# Side-chain swaps in a nanobody against a ricin B lectin domain protein

The target is a ricin B lectin domain-containing protein from Streptosporangiales: MRTSSKTTAVVVTALTVLSLSPAASSQAVASSAGPGRAHVNGATGMCLAVGGGEVKAGKPVIQWPCIGSKAQRWIHRSDRRLVNVKTGLCLAIGRGEKKQGKVAIQWPCTDGGLAQEWVYDGMQRLRNRATGMCLAIGSGEKLKGKKAIQWPCKITSEQAWFRR

The starting binder is a 119-residue nanobody: QVQLQESGGGLVQAGGSLRLSCAASGSISIFGLMGWYRQAPGKLRELVAAISSRDGTDYADSVKGRFTISRDNAKNTVYLQMNSLKAEDTAVYYCNAIYPVYGNVLEYWGQGTQVTVSS

In silico complex, binder last:
Amino acid sequence: MRTSSKTTAVVVTALTVLSLSPAASSQAVASSAGPGRAHVNGATGMCLAVGGGEVKAGKPVIQWPCIGSKAQRWIHRSDRRLVNVKTGLCLAIGRGEKKQGKVAIQWPCTDGGLAQEWVYDGMQRLRNRATGMCLAIGSGEKLKGKKAIQWPCKITSEQAWFRR
Amino acid sequence: QVQLQESGGGLVQAGGSLRLSCAASGSISIFGLMGWYRQAPGKLRELVAAISSRDGTDYADSVKGRFTISRDNAKNTVYLQMNSLKAEDTAVYYCNAIYPVYGNVLEYWGQGTQVTVSS
């Protein structure tokens, strides 16, 4: 049980950083700077990212501490593609395979394929249109570099993604 | 900072209804998700109902059709209406709220309120 009726103010970083303002530059939420938004996981507080901003088809998409880089910003286009600002590649489930736990990857954006179409639902989950599954960080684990996967959509914070 | 206080628990006969309230000491409009968990003796805590900042709702299969989550931003309160209660709904119910900030997630819990369903 990680809670009481009191504040979970022992969120280690949040309490400490309320007074830490040397990162006055770190409030550079990408909101007003350039295209795309961060997608922050509701369980881990980390950003959906391509490691190193590497332009490589098939590279797993991961969570990473939010650092404001283009590799952590995504354009969610009107055709429902989610395009990485650094790499220009689309978030995908390879071949639209309906396998629980399949790792999400970046892939060249294609016309018409549902495996690269993602829709936010009312619970802030990203649903893949080919598979019907939700983008997740397994078990809400706060491990940097953990791969994002698809999973049957459930009411869990590890499947919630908040645009920043 | 923000504190959550549950109320409305108690003893109720099977088939009956209860309404739980979760009052926040500050604005609830900042939370990306709020929800109710429950934990029965010897069991893992489970999320049974959640409501997003966009008023989307979802429920665990075991309570769908019987429980309804809602919120009142003016009163900074989230509610759980529990109808057609069963013995297996007996548990401590906890209010939870998640405030996603850039680079972190702040999580808040209430102390819990006991719900006991007698047959």

Numbering runs sequentially along each chain, without an antibody scheme. Nothing here is measured: all structures and binding effects are computed predictions.

The site consists mostly of strands and loops. In the binder's CDR2, Ser52 hydrogen-bonds to the backbone of target Gly122, and Asp58 forms a salt bridge with target Arg125. CDR1 Leu33 and CDR3 Pro100 rest against target Phe162, while framework Leu47 meets target Ile155. The starting design is the first lead.

## 1. D55G/G56T

This mutant is predicted to bind far worse and is dropped. In the lead's CDR2, Asp55 has no stable contact, and Gly56 grazes target Gly122 and Met123. The mutant cannot be placed reliably, and these sparse contacts do not explain why.

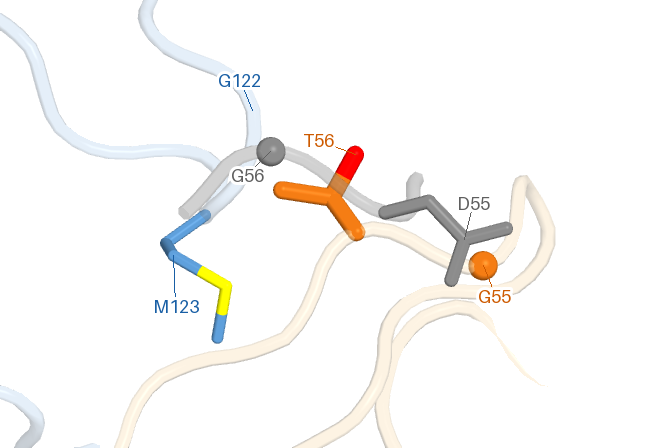
D55G/G56T beside target Gly122 and Met123, with old side chains gray, new ones orange and target residues blue. Throughout, dashed lines are the polar contacts of just the one model drawn; a bond that most other predictions lack is treated as absent in the text.

## 2. N104G/E107K

This CDR3 pair is modelled as affinity-enhancing and gives the new lead. Asn104 shares a backbone hydrogen bond with target Gly45, whereas Gly104 only brushes that area. Lys107 replaces an unengaged glutamate, lying against target Ala43 and hydrogen-bonding to its backbone. The pose shifts, separating binder Leu33 from target Phe162 and binder Tyr102 from target Cys66. Lysine can donate a hydrogen bond to a carbonyl, which may help, but neither swap is isolated.

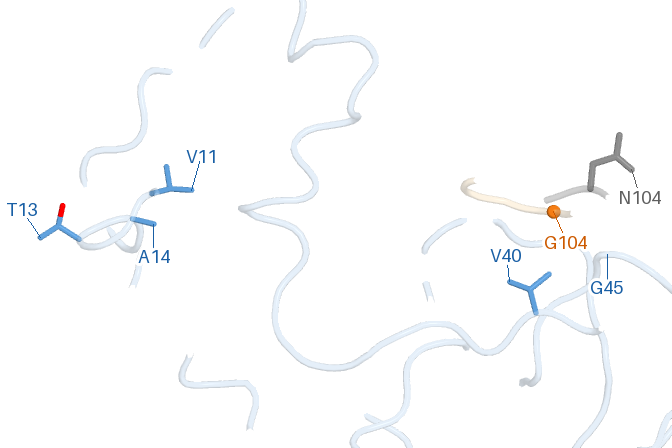
N104G with target residues including Val40 and Gly45.

## 3. D55G/V101L

Benchmarked against the current lead, this mutant ranks about equally for predicted binding and is not kept. CDR2 position 55 stays unengaged. In CDR3, Val101 grazes target Arg164, and Leu101 adds only a light touch on target Val40. As the pose shifts, binder Tyr102 settles against target Ala38 and Arg164 while binder Ile98 leaves target Phe162, possibly an even trade.

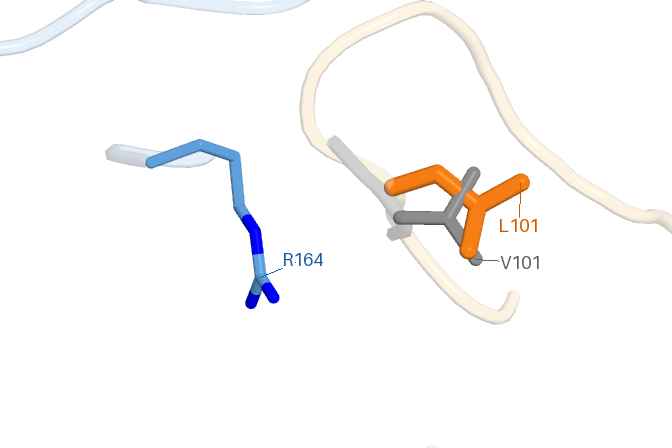
V101L near target Arg164, with the old binder overlaid on the new pose.

## 4. G56T/V101L

This mutant is expected to bind worse, so the lead stands. Thr56 presses against target Gly122 and Met123, which glycine only skims, and Leu101 remains peripheral. The pose moves and binder Ser52 loses its packing with target Met123, although these contacts alone do not establish a cause.

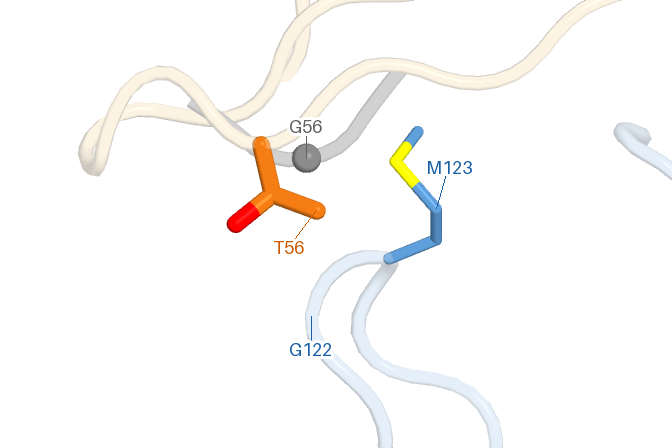
G56T beside target Gly122 and Met123.

## 5. R54G/K107D

This pair sharply reduces computed affinity and is discarded. No reliable pose emerges. Removing CDR2 Arg54 should relieve repulsion from target Arg163, but Asp107 cannot donate lysine's hydrogen bond to target Ala43. That loss, or a CDR2 loosened by glycine, could be responsible.

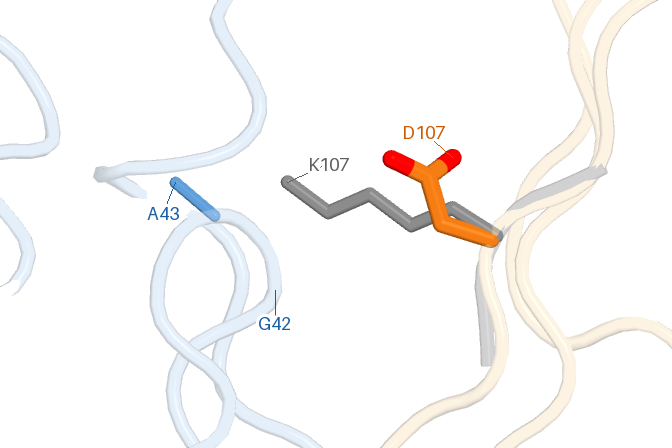
K107D near target Gly42 and Ala43, with the mutant overlaid on the earlier pose.

## 6. G56T/Y99R

In predicted binding, this mutant ranks about level with the current lead, which stays. CDR3 position 99 has no stable contact as either residue. Thr56 again meets target Gly122 and Met123 at the expense of binder Ser52's packing, so that exchange alone is unlikely to explain mutant 4. Binder Asp58 also leaves target Ile155, perhaps offset by binder Arg54 moving away from target Arg163.

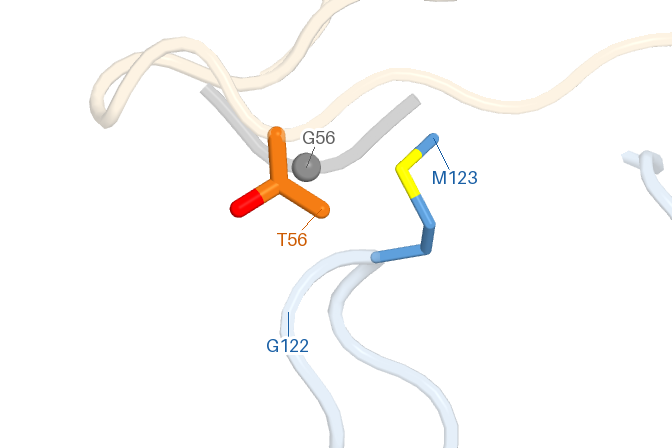
G56T with target Gly122 and Met123.

## 7. Y99R/Y102E

This mutant is predicted to bind better and becomes the lead. Position 99 remains unengaged. In CDR3, Tyr102 grazes target Gly68 and Arg164, and Glu102 only the latter. Elsewhere, the binder's Ser53 and Gly32 backbone gain hydrogen bonds to target Gln124, and binder Leu33 regains target Phe162. A negative charge may suit the nearby arginine, but no salt bridge appears, so the benefit could be indirect and come from either swap.

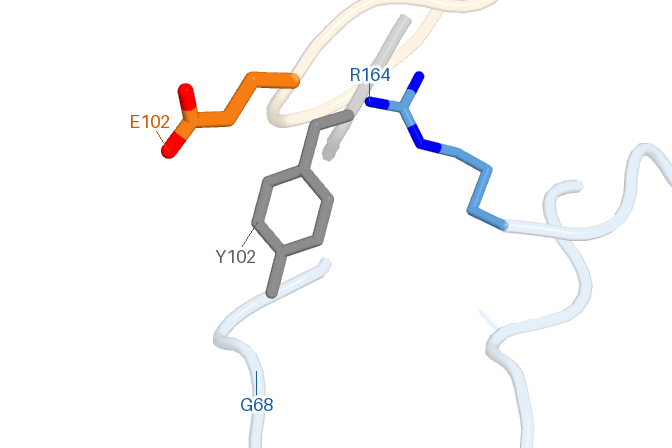
Y102E near target Gly68 and Arg164.

## 8. S52H/V105N

This pair is modelled as strongly affinity-reducing and is dropped. In the lead, Ser52 bonds to the backbone of target Gly122 and sits against target Met123, while CDR3 Val105 covers target Gly45 and Phe162. The mutant has no dependable pose. Histidine may be too bulky for the first spot, and asparagine too polar for the second.

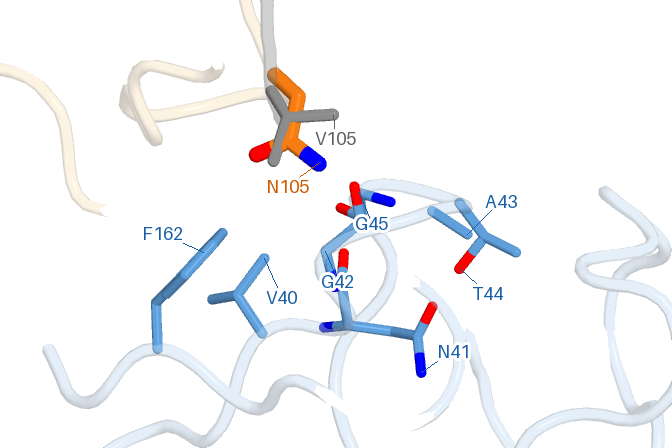
V105N near target Gly45 and Phe162, with the mutant overlaid on the earlier pose.

## 9. E102Y/K107E

Against the current lead, this double reversion ranks lower for predicted binding and is not kept. Position 102 brushes target Arg164 either way, but Glu107 loses lysine's hold on target Ala43, and binder Leu33 slips off target Phe162. Together with mutants 2 and 5, this suggests a preference for lysine over an acid at 107, though that position never changes alone.

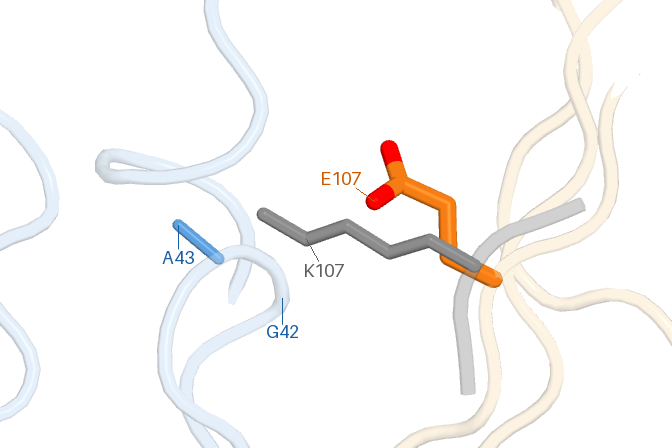
K107E near target Gly42 and Ala43.

## 10. S53T/R54Y

This CDR2 mutant is expected to bind about as well, leaving the lead unchanged. Thr53 loses serine's hydrogen bond to target Gln124. Tyr54 rests on that glutamine as arginine does, without placing a like charge near target Arg163. This relief may balance the lost bond and the loss of backbone bonds from binder Gly56 and Val101 to target Gly122 and Arg164, respectively.

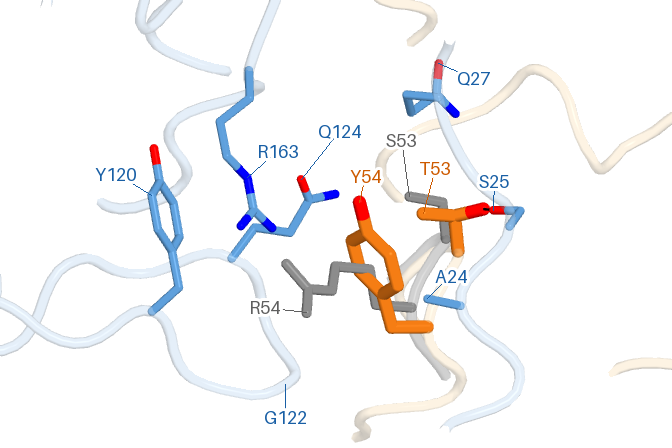
S53T/R54Y with target residues including Tyr120, Gln124 and Arg163.

## 11. S52V/D58E

This CDR2 pair greatly reduces modelled affinity and is discarded. The complex cannot be placed with confidence. Valine lacks a hydroxyl to bond with target Gly122. Glutamate keeps Asp58's charge, but its extra length may disturb the salt bridge to target Arg125 and the fit against target Met123 and Ile155.

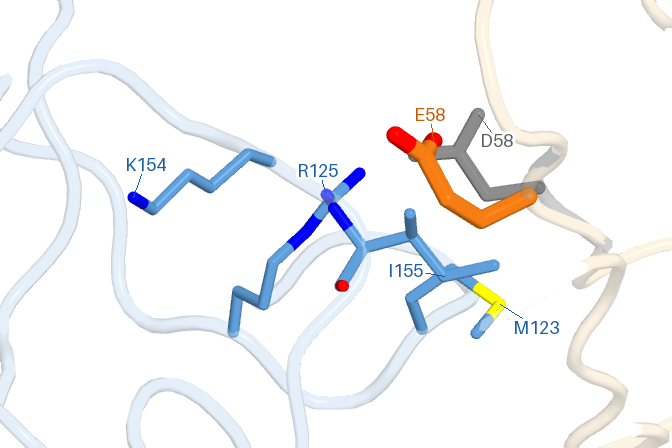
D58E near target Met123, Arg125 and Ile155, with the mutant overlaid on the earlier pose.

## 12. A50V/R54W

This CDR2 mutant ranks far below the current lead for predicted binding and is dropped. Val50 keeps alanine's contact with target Ile155 and adds target Met123. Trp54 keeps target Gln124 and spreads onto target Tyr120 and Arg163. The broader contacts do not explain the decline, though crowding is possible.

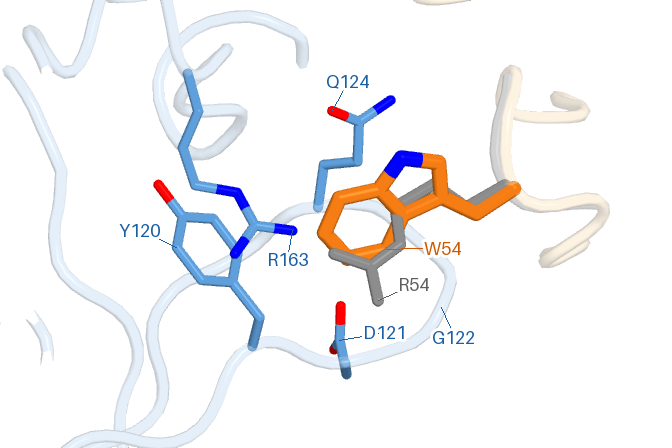
R54W near target Tyr120, Gln124 and Arg163, with the old binder overlaid on the new pose.

## 13. L33W/Y59V

This mutant is predicted to bind better and takes over as lead. In CDR1, Trp33 retains leucine's contacts with target Ser157 and Phe162, extends to target Met123, Thr156 and Ala160, and hydrogen-bonds to the methionine's backbone. CDR2 position 59 only skims target Ile155 before and after. The indole, a broad nonpolar ring system with a hydrogen-bond donor, is the likelier contributor, although the swaps are not separated.

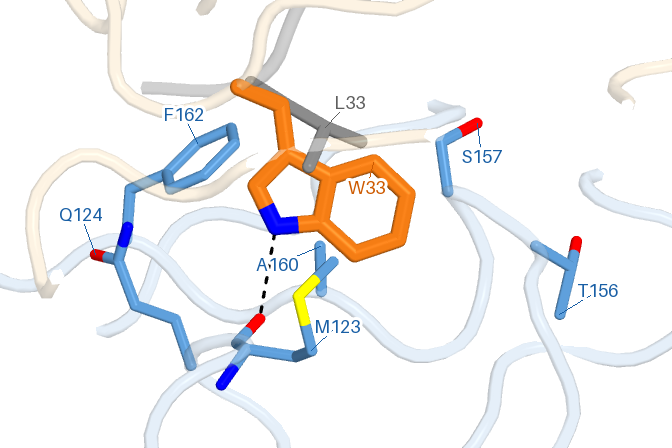
L33W among target Met123, Thr156, Ser157, Ala160 and Phe162.

## 14. G32W/S52P

This pair is computed to be strongly affinity-reducing and is not kept. CDR1 Gly32 bonds through its backbone to target Gln124, whereas Trp32 bonds to target Gly42 and lies across a patch including target Val40 and Phe162. Pro52 contacts target Met123, Gln124 and Phe162 but loses serine's hydrogen bonds. In the shifted pose, binder Trp33 trades target Met123 and Phe162 for target Ile155, suggesting that the new contacts displace more useful ones.

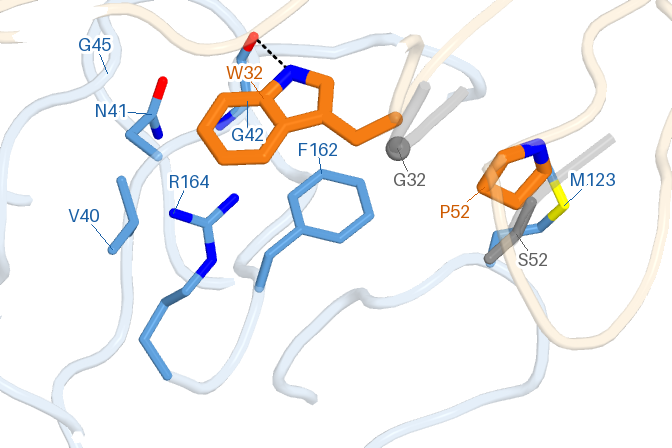
G32W/S52P with target residues including Val40, Gly42, Met123 and Phe162.

## 15. D55E/G104P

Compared with the current lead, this mutant ranks lower for predicted binding and is dropped. Asp55 grazes target Gly122, and Gly104 grazes target Val40 and Gly45, but neither replacement holds a contact. Binder Lys107 also loses its packing against target Ala43, perhaps because proline constrains CDR3.

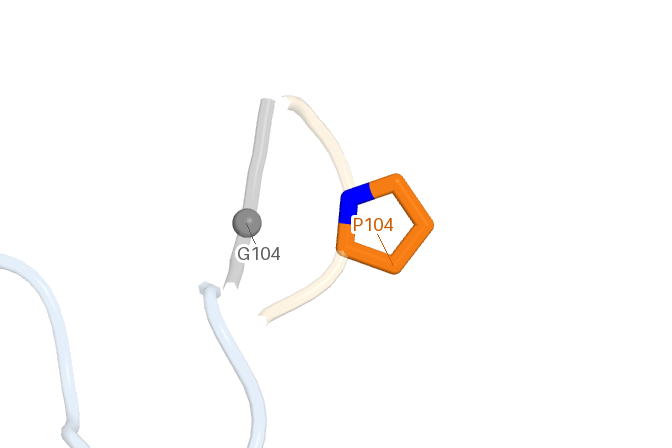
G104P with the old binder overlaid on the new pose and no target residue near enough to draw.

## Final design and target preferences

The best design is mutant 13, which carries L33W/Y59V/Y99R/Y102E/N104G/E107K and is predicted to bind far better than the start: QVQLQESGGGLVQAGGSLRLSCAASGSISIFGWMGWYRQAPGKLRELVAAISSRDGTDVADSVKGRFTISRDNAKNTVYLQMNSLKAEDTAVYYCNAIRPVEGGVLKYWGQGTQVTVSS

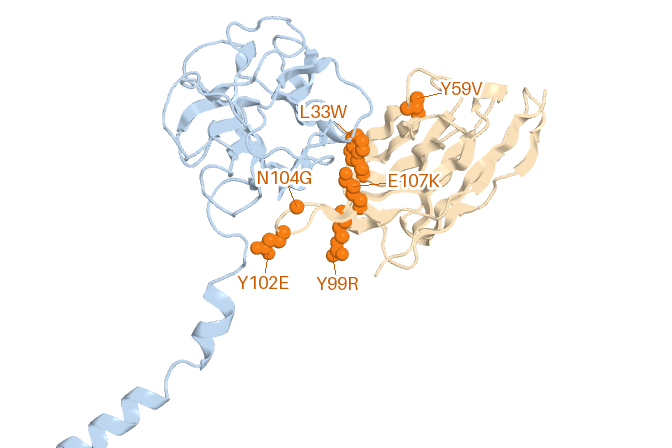
The final complex, with the target pale blue, the binder pale orange and side chains that differ from the start as orange spheres.

The final interface is modelled with confidence, although paired swaps leave each residue's contribution an inference. The predictions favor nonpolar cover for target Phe162, supplied by binder Trp33, Ile98, Pro100 and Val105, and for target Ile155, supplied by binder Leu47 and Ala50. They also favor donors that reach exposed target backbone: binder Trp33, Ser52 and Lys107 bond to target Met123, Gly122 and Ala43, respectively. Small binder residues at 32, 52 and 53 engage target Gln124, and binder Asp58 pairs with target Arg125. Binder Glu102 and Gly104 accompany gains despite little direct contact.

The predictions disfavor mutants that replace binder Ser52, put an acid at 107 or a proline at 104, or enlarge 50 and 54 together. Added bulk appears to suit this target when it extends the existing packing and hydrogen bonds, but more contact alone does not ensure better predicted binding.